The target is DUF7674 domain-containing protein from Bacteroidota, and the binder is a nanobody; each chain is numbered sequentially from its first residue as shown.

Target sequence: MNDFEKLDIFISKIVKDKLYEMVPEYSYYENEETGIYFFMNEFTSALIDEIEQSQSNKFIDNSFEFINSLGESHNLEIVNIVKVGVLEILYTSEKLKREKIEELLSEKLKPIFRSFSKYYY

Starting binder sequence: QVQLQESGGGLVQPGGSLRLSCAASGSTKIFHAMGWYRQDPGKGRELVALISKFGVAYYAGSVKGRFTISRDNAKNTVYLEMSSLKPEDTAVYYCNARLRLGPVKQLSFWGQGTQVTVSS

In silico complex, binder last:
Amino acid sequence: MNDFEKLDIFISKIVKDKLYEMVPEYSYYENEETGIYFFMNEFTSALIDEIEQSQSNKFIDNSFEFINSLGESHNLEIVNIVKVGVLEILYTSEKLKREKIEELLSEKLKPIFRSFSKYYY
Amino acid sequence: QVQLQESGGGLVQPGGSLRLSCAASGSTKIFHAMGWYRQDPGKGRELVALISKFGVAYYAGSVKGRFTISRDNAKNTVYLEMSSLKPEDTAVYYCNARLRLGPVKQLSFWGQGTQVTVSS
């Protein structure tokens, strides 16, 4: 395992640990390693389903607090995990209203989220 | 009730190709993840590939570059394109589908398995 692979594993652990700390309402079946982007896709899927079914709840509120906290990171790999693993999925979901999602995002993440308009209608 | 029906297994020579399919019935919801596991006799079941409902795939290192997972959400079907098959790929391949009912609650479903044999 080279130094880049070790760093990727470490960054993935930081993101996963932070999710479980900030969003105790979430669980994920992880008896084998599946990579951080698949992991974040599973989380985002659960979030989309909850937003579609309800107004606000603790899981939704904590999920956006978690997402926004990752957006404050100075680590560009962590910000990219949020951009690709979460924000792009939220932007392209036909179940969600983009304007409502944007209102829940931090000022740092809003321009990243809006940038998807260059690639999607 | 959810049922998973696998197909496409068989006997092939080394270097050959197979396409596995798994169709799910009995659910009106899209599975949040579908994939394939395999099992050698006398060993535990190992993950081969998973794909999220958004199309993000994960592959075990032993199959990267040779296998491609895909899914059709409208048909609740997952596929595994297997190429450059080796004798080490010989196993029973099990379809797995995961249904999320909430942030905590999820269900896992399994097919009955399909045999893949790679031999001269």

The structures and the effects described below are all computed, not measured: each effect reflects how a structure prediction model scores the interface.

The first mutant carries the mutation Y to F at position 58, in CDR2, and the starting design serves as its baseline. The binder's Y58 hydrogen-bonds to the backbone of the target's E33 and lies against E33 and T34. Standing against the baseline, the mutant is predicted to match it, so the baseline stays as it is. F58 gives up the hydrogen bond but still rests on E33 and T34, and it also touches G35. The ring's remaining contacts probably make up for the lost hydroxyl.

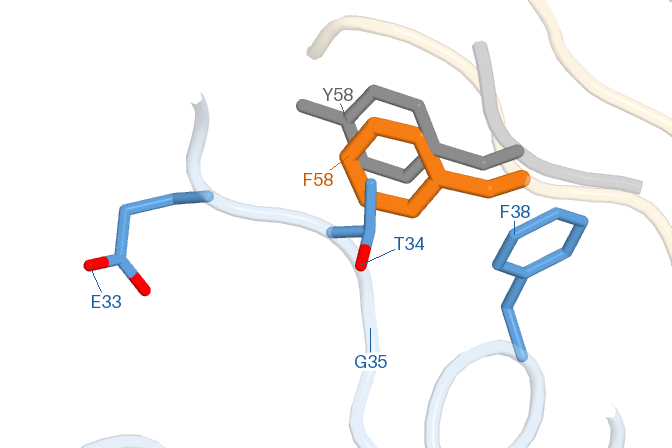
Y to F at position 58 of the binder, with the old side chain in gray, the new one in orange and the target's E33, T34, G35 and F38 in blue. Here and below, any dashes link polar atoms that lie close in one sampled model; the text counts only contacts that most of the models share.

The second mutant changes V to R at position 104, in CDR3. The binder's V104 has only marginal contact with the target's E25 and S27. Against the baseline, this mutation is predicted to leave the binder a better binder, and R104 is carried forward. The arginine hydrogen-bonds to the backbone of the target's P24 and lies along E25, while its own backbone hydrogen-bonds to S27. Elsewhere, the binder's Y37 no longer rests against the target's E32. A likely reason for the gain is reach: a longer side chain, with a charge opposite to that of E25, finds partners that valine cannot.

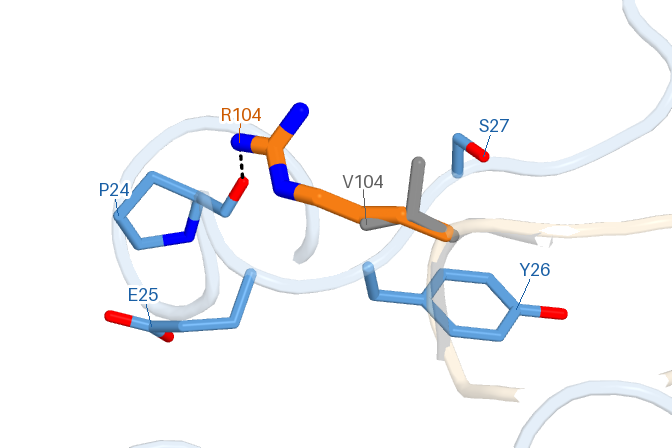
V to R at position 104 of the binder, beside the target's P24, E25, Y26 and S27.

Position 58 comes up again in the next mutant, now as Y to D. In the current baseline, the binder's Y58 hydrogen-bonds to the backbone of the target's E33 and touches T34, G35 and F38. In terms of predicted binding, the mutation is an improvement over the baseline, and D58 is carried forward. The shorter side chain hydrogen-bonds to the backbone of the target's G35 and still touches T34 and F38, and the binder's V56 now reaches F38 as well. Aspartate's small size and polarity may suit this spot, although its negative charge, with the target's E33 close by, is not an obvious advantage.

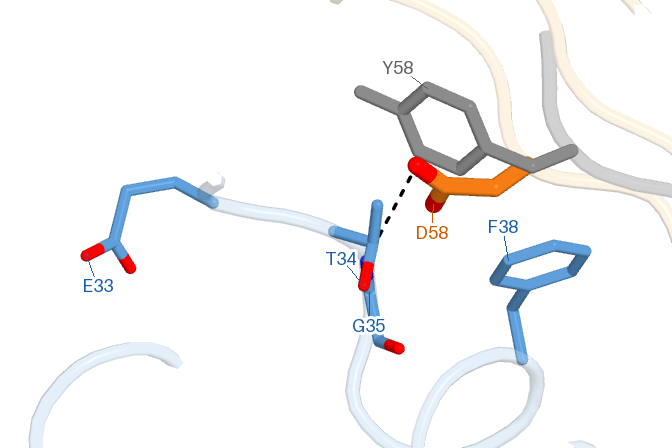
Y to D at position 58 of the binder, beside the target's E33, T34, G35 and F38.

The next mutant replaces P with S at position 103, in CDR3. The binder's P103 shares a backbone-to-backbone hydrogen bond with the target's S27 and sits against E50 and F59. P to S at position 103, when compared with the baseline, is predicted to produce looser binding, and proline is kept. S103 retains the backbone pairing with S27, adds a second backbone hydrogen bond to that residue, and uses its side chain to hydrogen-bond to the backbone of E25. It still touches F59 but loses E50. The extra hydrogen bonds evidently do not compensate in the prediction, perhaps because serine is smaller and less hydrophobic beside F59.

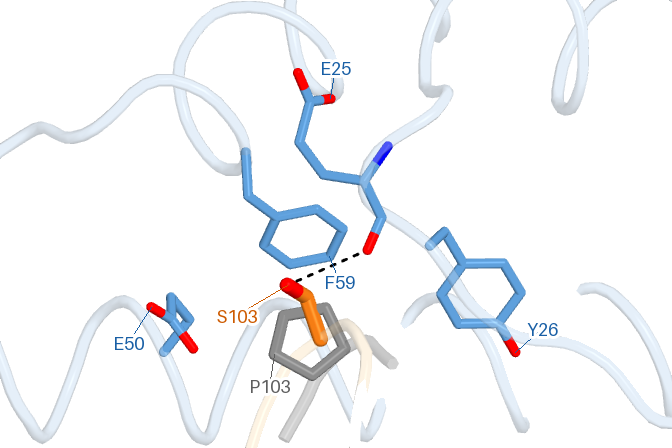
P to S at position 103 of the binder, beside the target's E25, Y26, E50 and F59.

Next comes L to Y at position 50, in CDR2, where the binder's leucine lies against the target's F38. Set against the baseline, this mutant is predicted to match it, and L50 stays. Y50 keeps the contact with F38. Elsewhere, the binder's A33 now touches the target's Y29, and its Q106 hydrogen-bonds to the backbone of Y28. Leucine and tyrosine can both offer a hydrophobic surface to F38, which may be why the exchange is neutral.

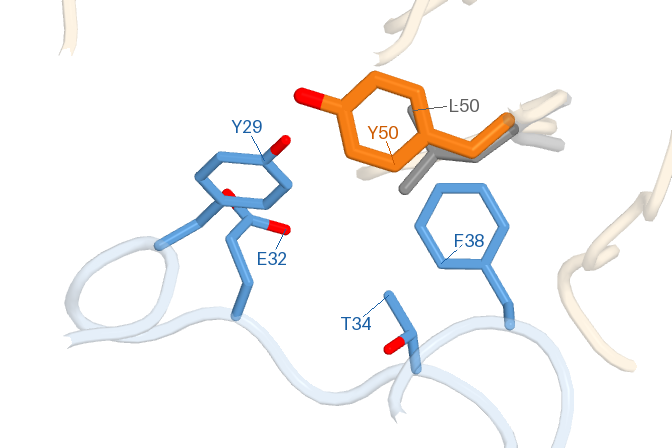
L to Y at position 50 of the binder, beside the target's Y29, E32, T34 and F38.

The next mutant takes position 58 from D to K, reversing the charge. The binder's D58 touches the target's T34 and F38 and hydrogen-bonds to the backbone of G35. Against the baseline, the mutation is predicted to leave the binder a far poorer binder, and D58 stays. The model does not place K58 with any confidence, so its contacts cannot be read. Simple charge attraction would have favored lysine near the target's E33, so charge alone does not account for the size of this loss.

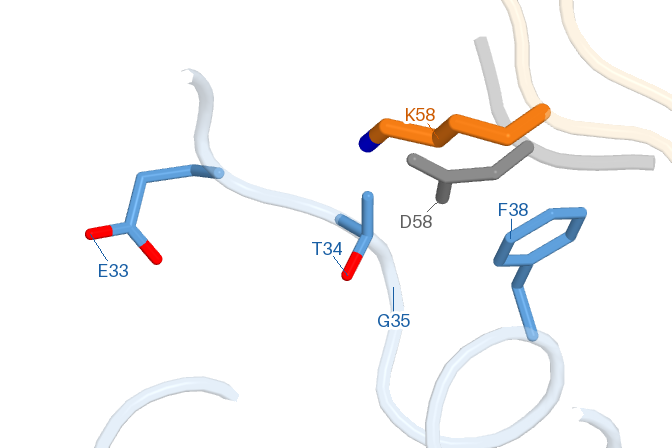
D to K at position 58 of the binder, beside the target's E33, T34, G35 and F38.

R to G at position 98, in CDR3, removes a whole side chain. The binder's R98 lies against the target's Y29 and forms a salt bridge with E32. In terms of predicted binding, the mutation is neither a gain nor a loss relative to the baseline, which keeps R98. G98 has no lasting contact with the target, while the binder's K53 gains a hydrogen bond to the target's S45. The salt bridge with E32 therefore seems to contribute little, or else its loss is offset elsewhere.

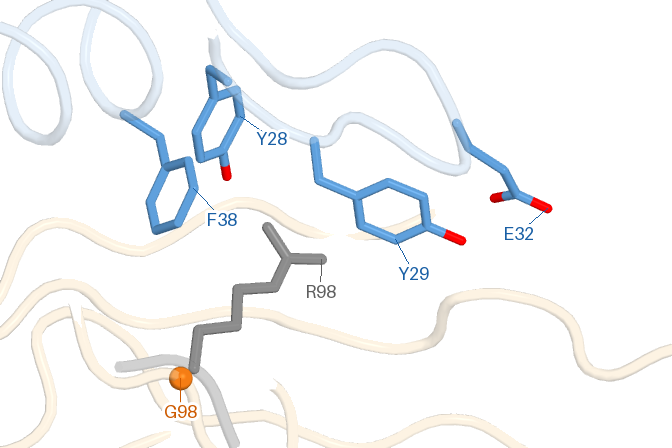
R to G at position 98 of the binder, beside the target's Y28, Y29, E32 and F38.

The next mutant does the opposite, adding a large side chain with G to R at position 102, also in CDR3. The binder's G102 only grazes the target's E50. G to R here, when compared with the baseline, is predicted to produce equivalent binding, and glycine stays. R102 comes no closer to E50 in any meaningful way, despite its opposite charge. Elsewhere, the binder's H32 now rests against the target's E42, and its K53 hydrogen-bonds to S45. A charge that makes no firm contact probably has little to add.

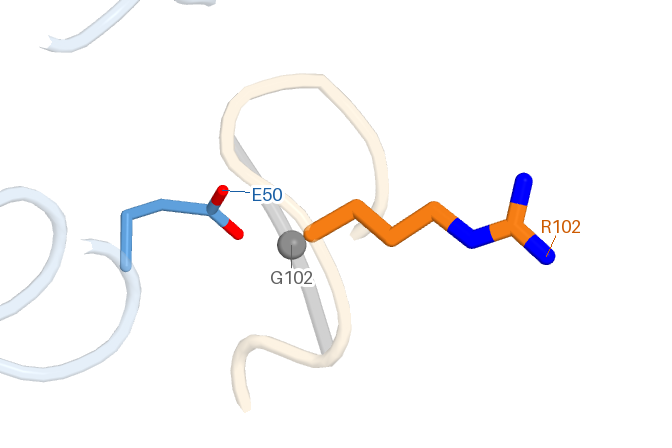
G to R at position 102 of the binder, beside the target's E50.

Position 104 is revisited with R to L. The binder's R104 hydrogen-bonds to the backbone of the target's P24 and lies along E25. Standing against the baseline, the mutant is predicted to match it, and R104 stays. L104 rests on the target's E25 and Y26, and its backbone hydrogen-bonds to S27. The backbone of the binder's P103 also gains a hydrogen bond to S27, and K53 gains one to S45. Leucine's hydrophobic contact may stand in for arginine's polar ones, which suggests that a positive charge is not essential here.

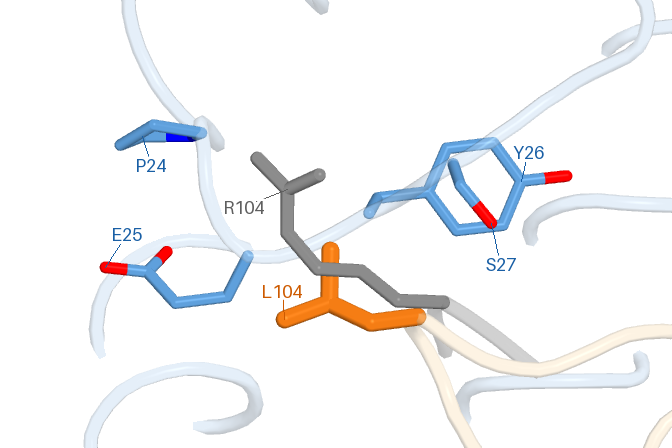
R to L at position 104 of the binder, beside the target's P24, E25, Y26 and S27.

The next mutant reverses a charge in CDR2, with K to E at position 53. The binder's K53 sits near the target's K95, a residue of like charge. Against the baseline, this mutation is predicted to leave the binder a better binder, and E53 is carried forward. The glutamate hydrogen-bonds to the target's S45. Elsewhere, the binder's S52 now touches N41, and its R100 forms a salt bridge with D49. Relief from the repulsion between two lysines is a plausible reason.

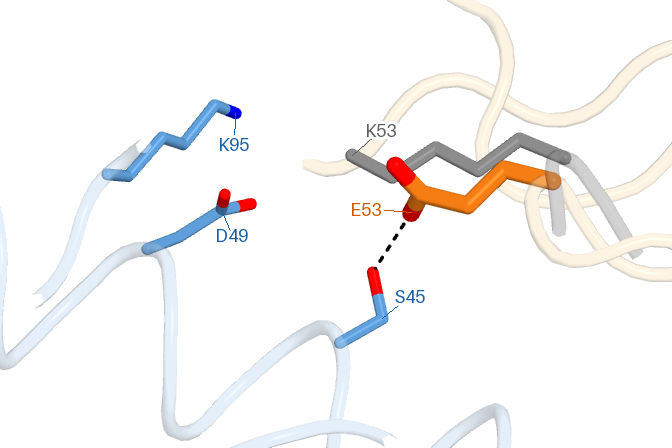
K to E at position 53 of the binder, beside the target's S45, D49 and K95.

V to G at position 56, in CDR2, is next. The binder's V56 lies against the target's Y37, F38 and N41. In terms of predicted binding, the mutation is a step backward from the baseline, and valine stays. G56 offers only a backbone hydrogen bond to N41. Without a side chain it cannot cover the target's two aromatic residues, and that lost hydrophobic contact is the likely cost.

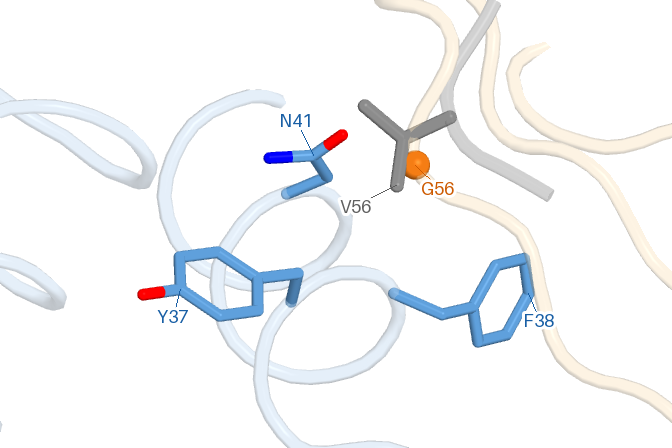
V to G at position 56 of the binder, beside the target's Y37, F38 and N41.

Position 104 now changes from R to E. The binder's R104 still hydrogen-bonds to the backbone of the target's P24 and lies along E25. R to E here, when compared with the baseline, is predicted to produce looser binding, and R104 stays. E104 makes only slight contact with the target's E25 and S27. Repulsion between two negative charges, E104 and E25, is the probable reason.

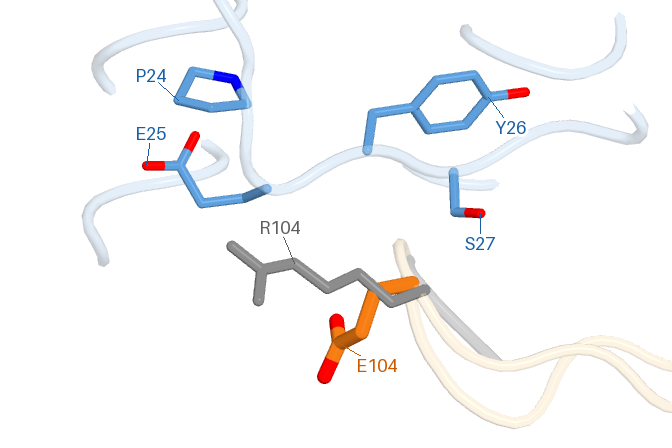
R to E at position 104 of the binder, beside the target's P24, E25, Y26 and S27.

The next mutation is H to R at position 32, in CDR1, where the binder's histidine hydrogen-bonds to the target's E42. Standing against the baseline, the mutant is predicted to underperform it, and H32 stays. R32 forms a salt bridge with the target's D49 but also comes near K95, which has the same charge. Meanwhile the binder's R100 loses its own salt bridge with D49, and P103 loses touch with Y26. The new arginine seems to take over an existing partner rather than add one, while meeting repulsion from K95.

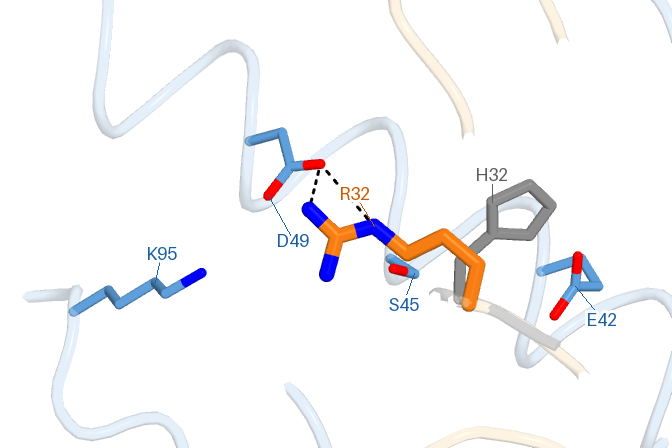
H to R at position 32 of the binder, beside the target's E42, S45, D49 and K95.

The next mutant changes F to Y at position 54, in CDR2, which adds a single hydroxyl. The binder's F54 lies against the target's N41, S45 and I89. Against the baseline, the mutation is predicted to leave the binder a poorer binder, and phenylalanine stays. Y54 touches the same three residues, so the contacts do not explain the loss. Perhaps the added polar group is poorly accommodated.

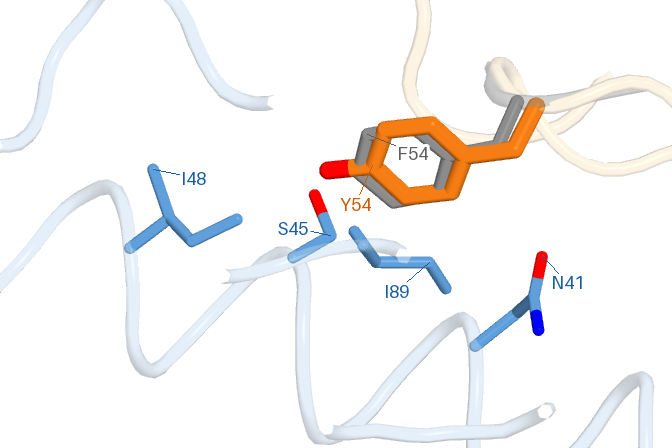
F to Y at position 54 of the binder, beside the target's N41, S45, I48 and I89.

D to R at position 58 tests the other common positive side chain at this site. The binder's D58 touches the target's T34 and F38 and hydrogen-bonds to the backbone of G35. In terms of predicted binding, the mutation is a large step backward from the baseline, and D58 stays. R58 is well supplied with contacts: it hydrogen-bonds to T34 and to the backbone of E33, and it touches T34 and F38. Elsewhere, however, the binder's R100 loses its salt bridge with D49, and P103 loses Y26. The bulkier side chain may disturb the fit of the rest of the interface.

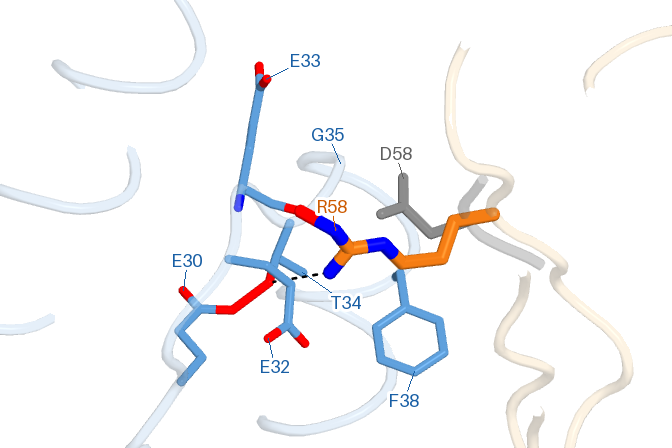
D to R at position 58 of the binder, beside the target's E30, E32, E33, T34, G35 and F38.

Position 104 changes once more, from R to K, which keeps the positive charge. The binder's R104 has the same partners as before, the backbone of the target's P24 and the side of E25. R to K here, when compared with the baseline, is predicted to produce equivalent binding, and arginine stays. K104 also hydrogen-bonds to the backbone of P24, and it touches both E25 and Y26. Similar length and the same charge probably explain the match.

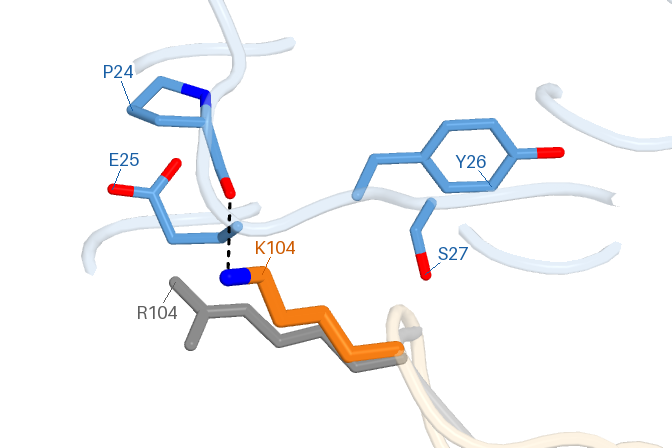
R to K at position 104 of the binder, beside the target's P24, E25, Y26 and S27.

The next mutant trims position 54 from F to A. The binder's F54 lies against the target's N41, S45 and I89. Standing against the baseline, the mutant is predicted to underperform it by a wide margin, and F54 stays. The model gives A54 no reliable placement, so no new contacts can be described. Loss of the large aromatic side chain is the likely cause.

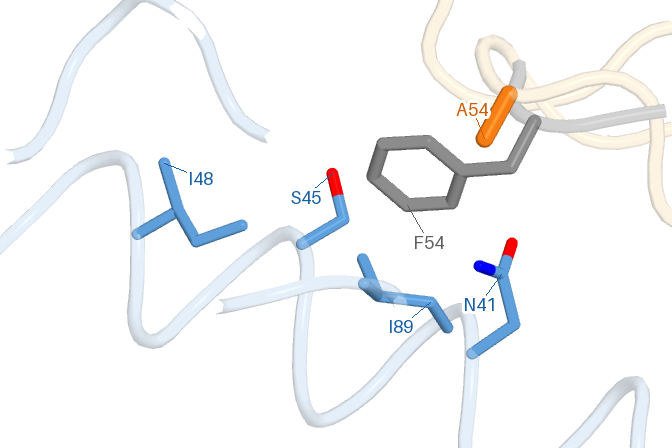
F to A at position 54 of the binder, beside the target's N41, S45, I48 and I89.

That was the last mutant, and the best design overall is the baseline that carries R104, D58 and E53. It is predicted to be a far better binder than the starting design.

Final binder sequence: QVQLQESGGGLVQPGGSLRLSCAASGSTKIFHAMGWYRQDPGKGRELVALISEFGVADYAGSVKGRFTISRDNAKNTVYLEMSSLKPEDTAVYYCNARLRLGPRKQLSFWGQGTQVTVSS

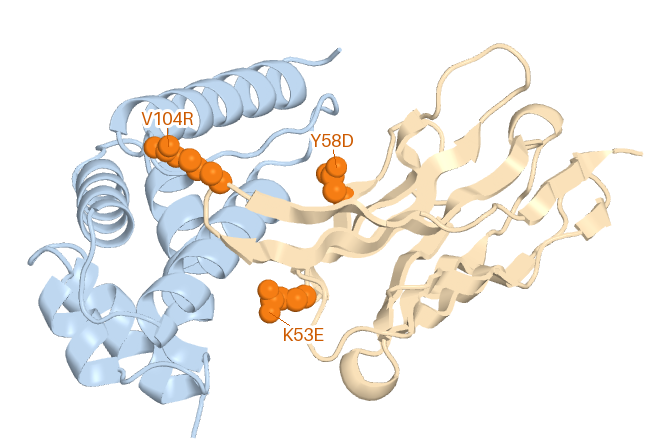
The whole final complex, with the target in pale blue, the binder in pale orange and the side chains that differ from the start, at positions 53, 58 and 104, as orange spheres.

Taken together, the predictions favor a binder whose CDR2 carries much of the interface. Position 54 needs phenylalanine: alanine costs a great deal, and even tyrosine costs something. Position 56 needs a hydrophobic side chain such as valine over the target's Y37 and F38, not glycine. Position 58 favors a short, polar aspartate; tyrosine and phenylalanine are serviceable, but lysine and arginine are to be avoided, however many contacts they appear to make. At position 53, glutamate is favored over lysine, which sits too near the target's K95.

In CDR3, position 103 favors proline over serine, and position 104 wants a side chain with reach that is not negatively charged. Arginine, lysine and leucine are predicted to do equally well there, whereas glutamate suffers beside the target's E25. In CDR1, histidine at position 32 is favored over arginine. Positions 50, 98 and 102 tolerate the single changes tried, so they offer room to vary. The broader lesson is that a new hydrogen bond or salt bridge is not a gain in itself: what matters is whether the rest of the interface keeps its contacts and like charges stay apart.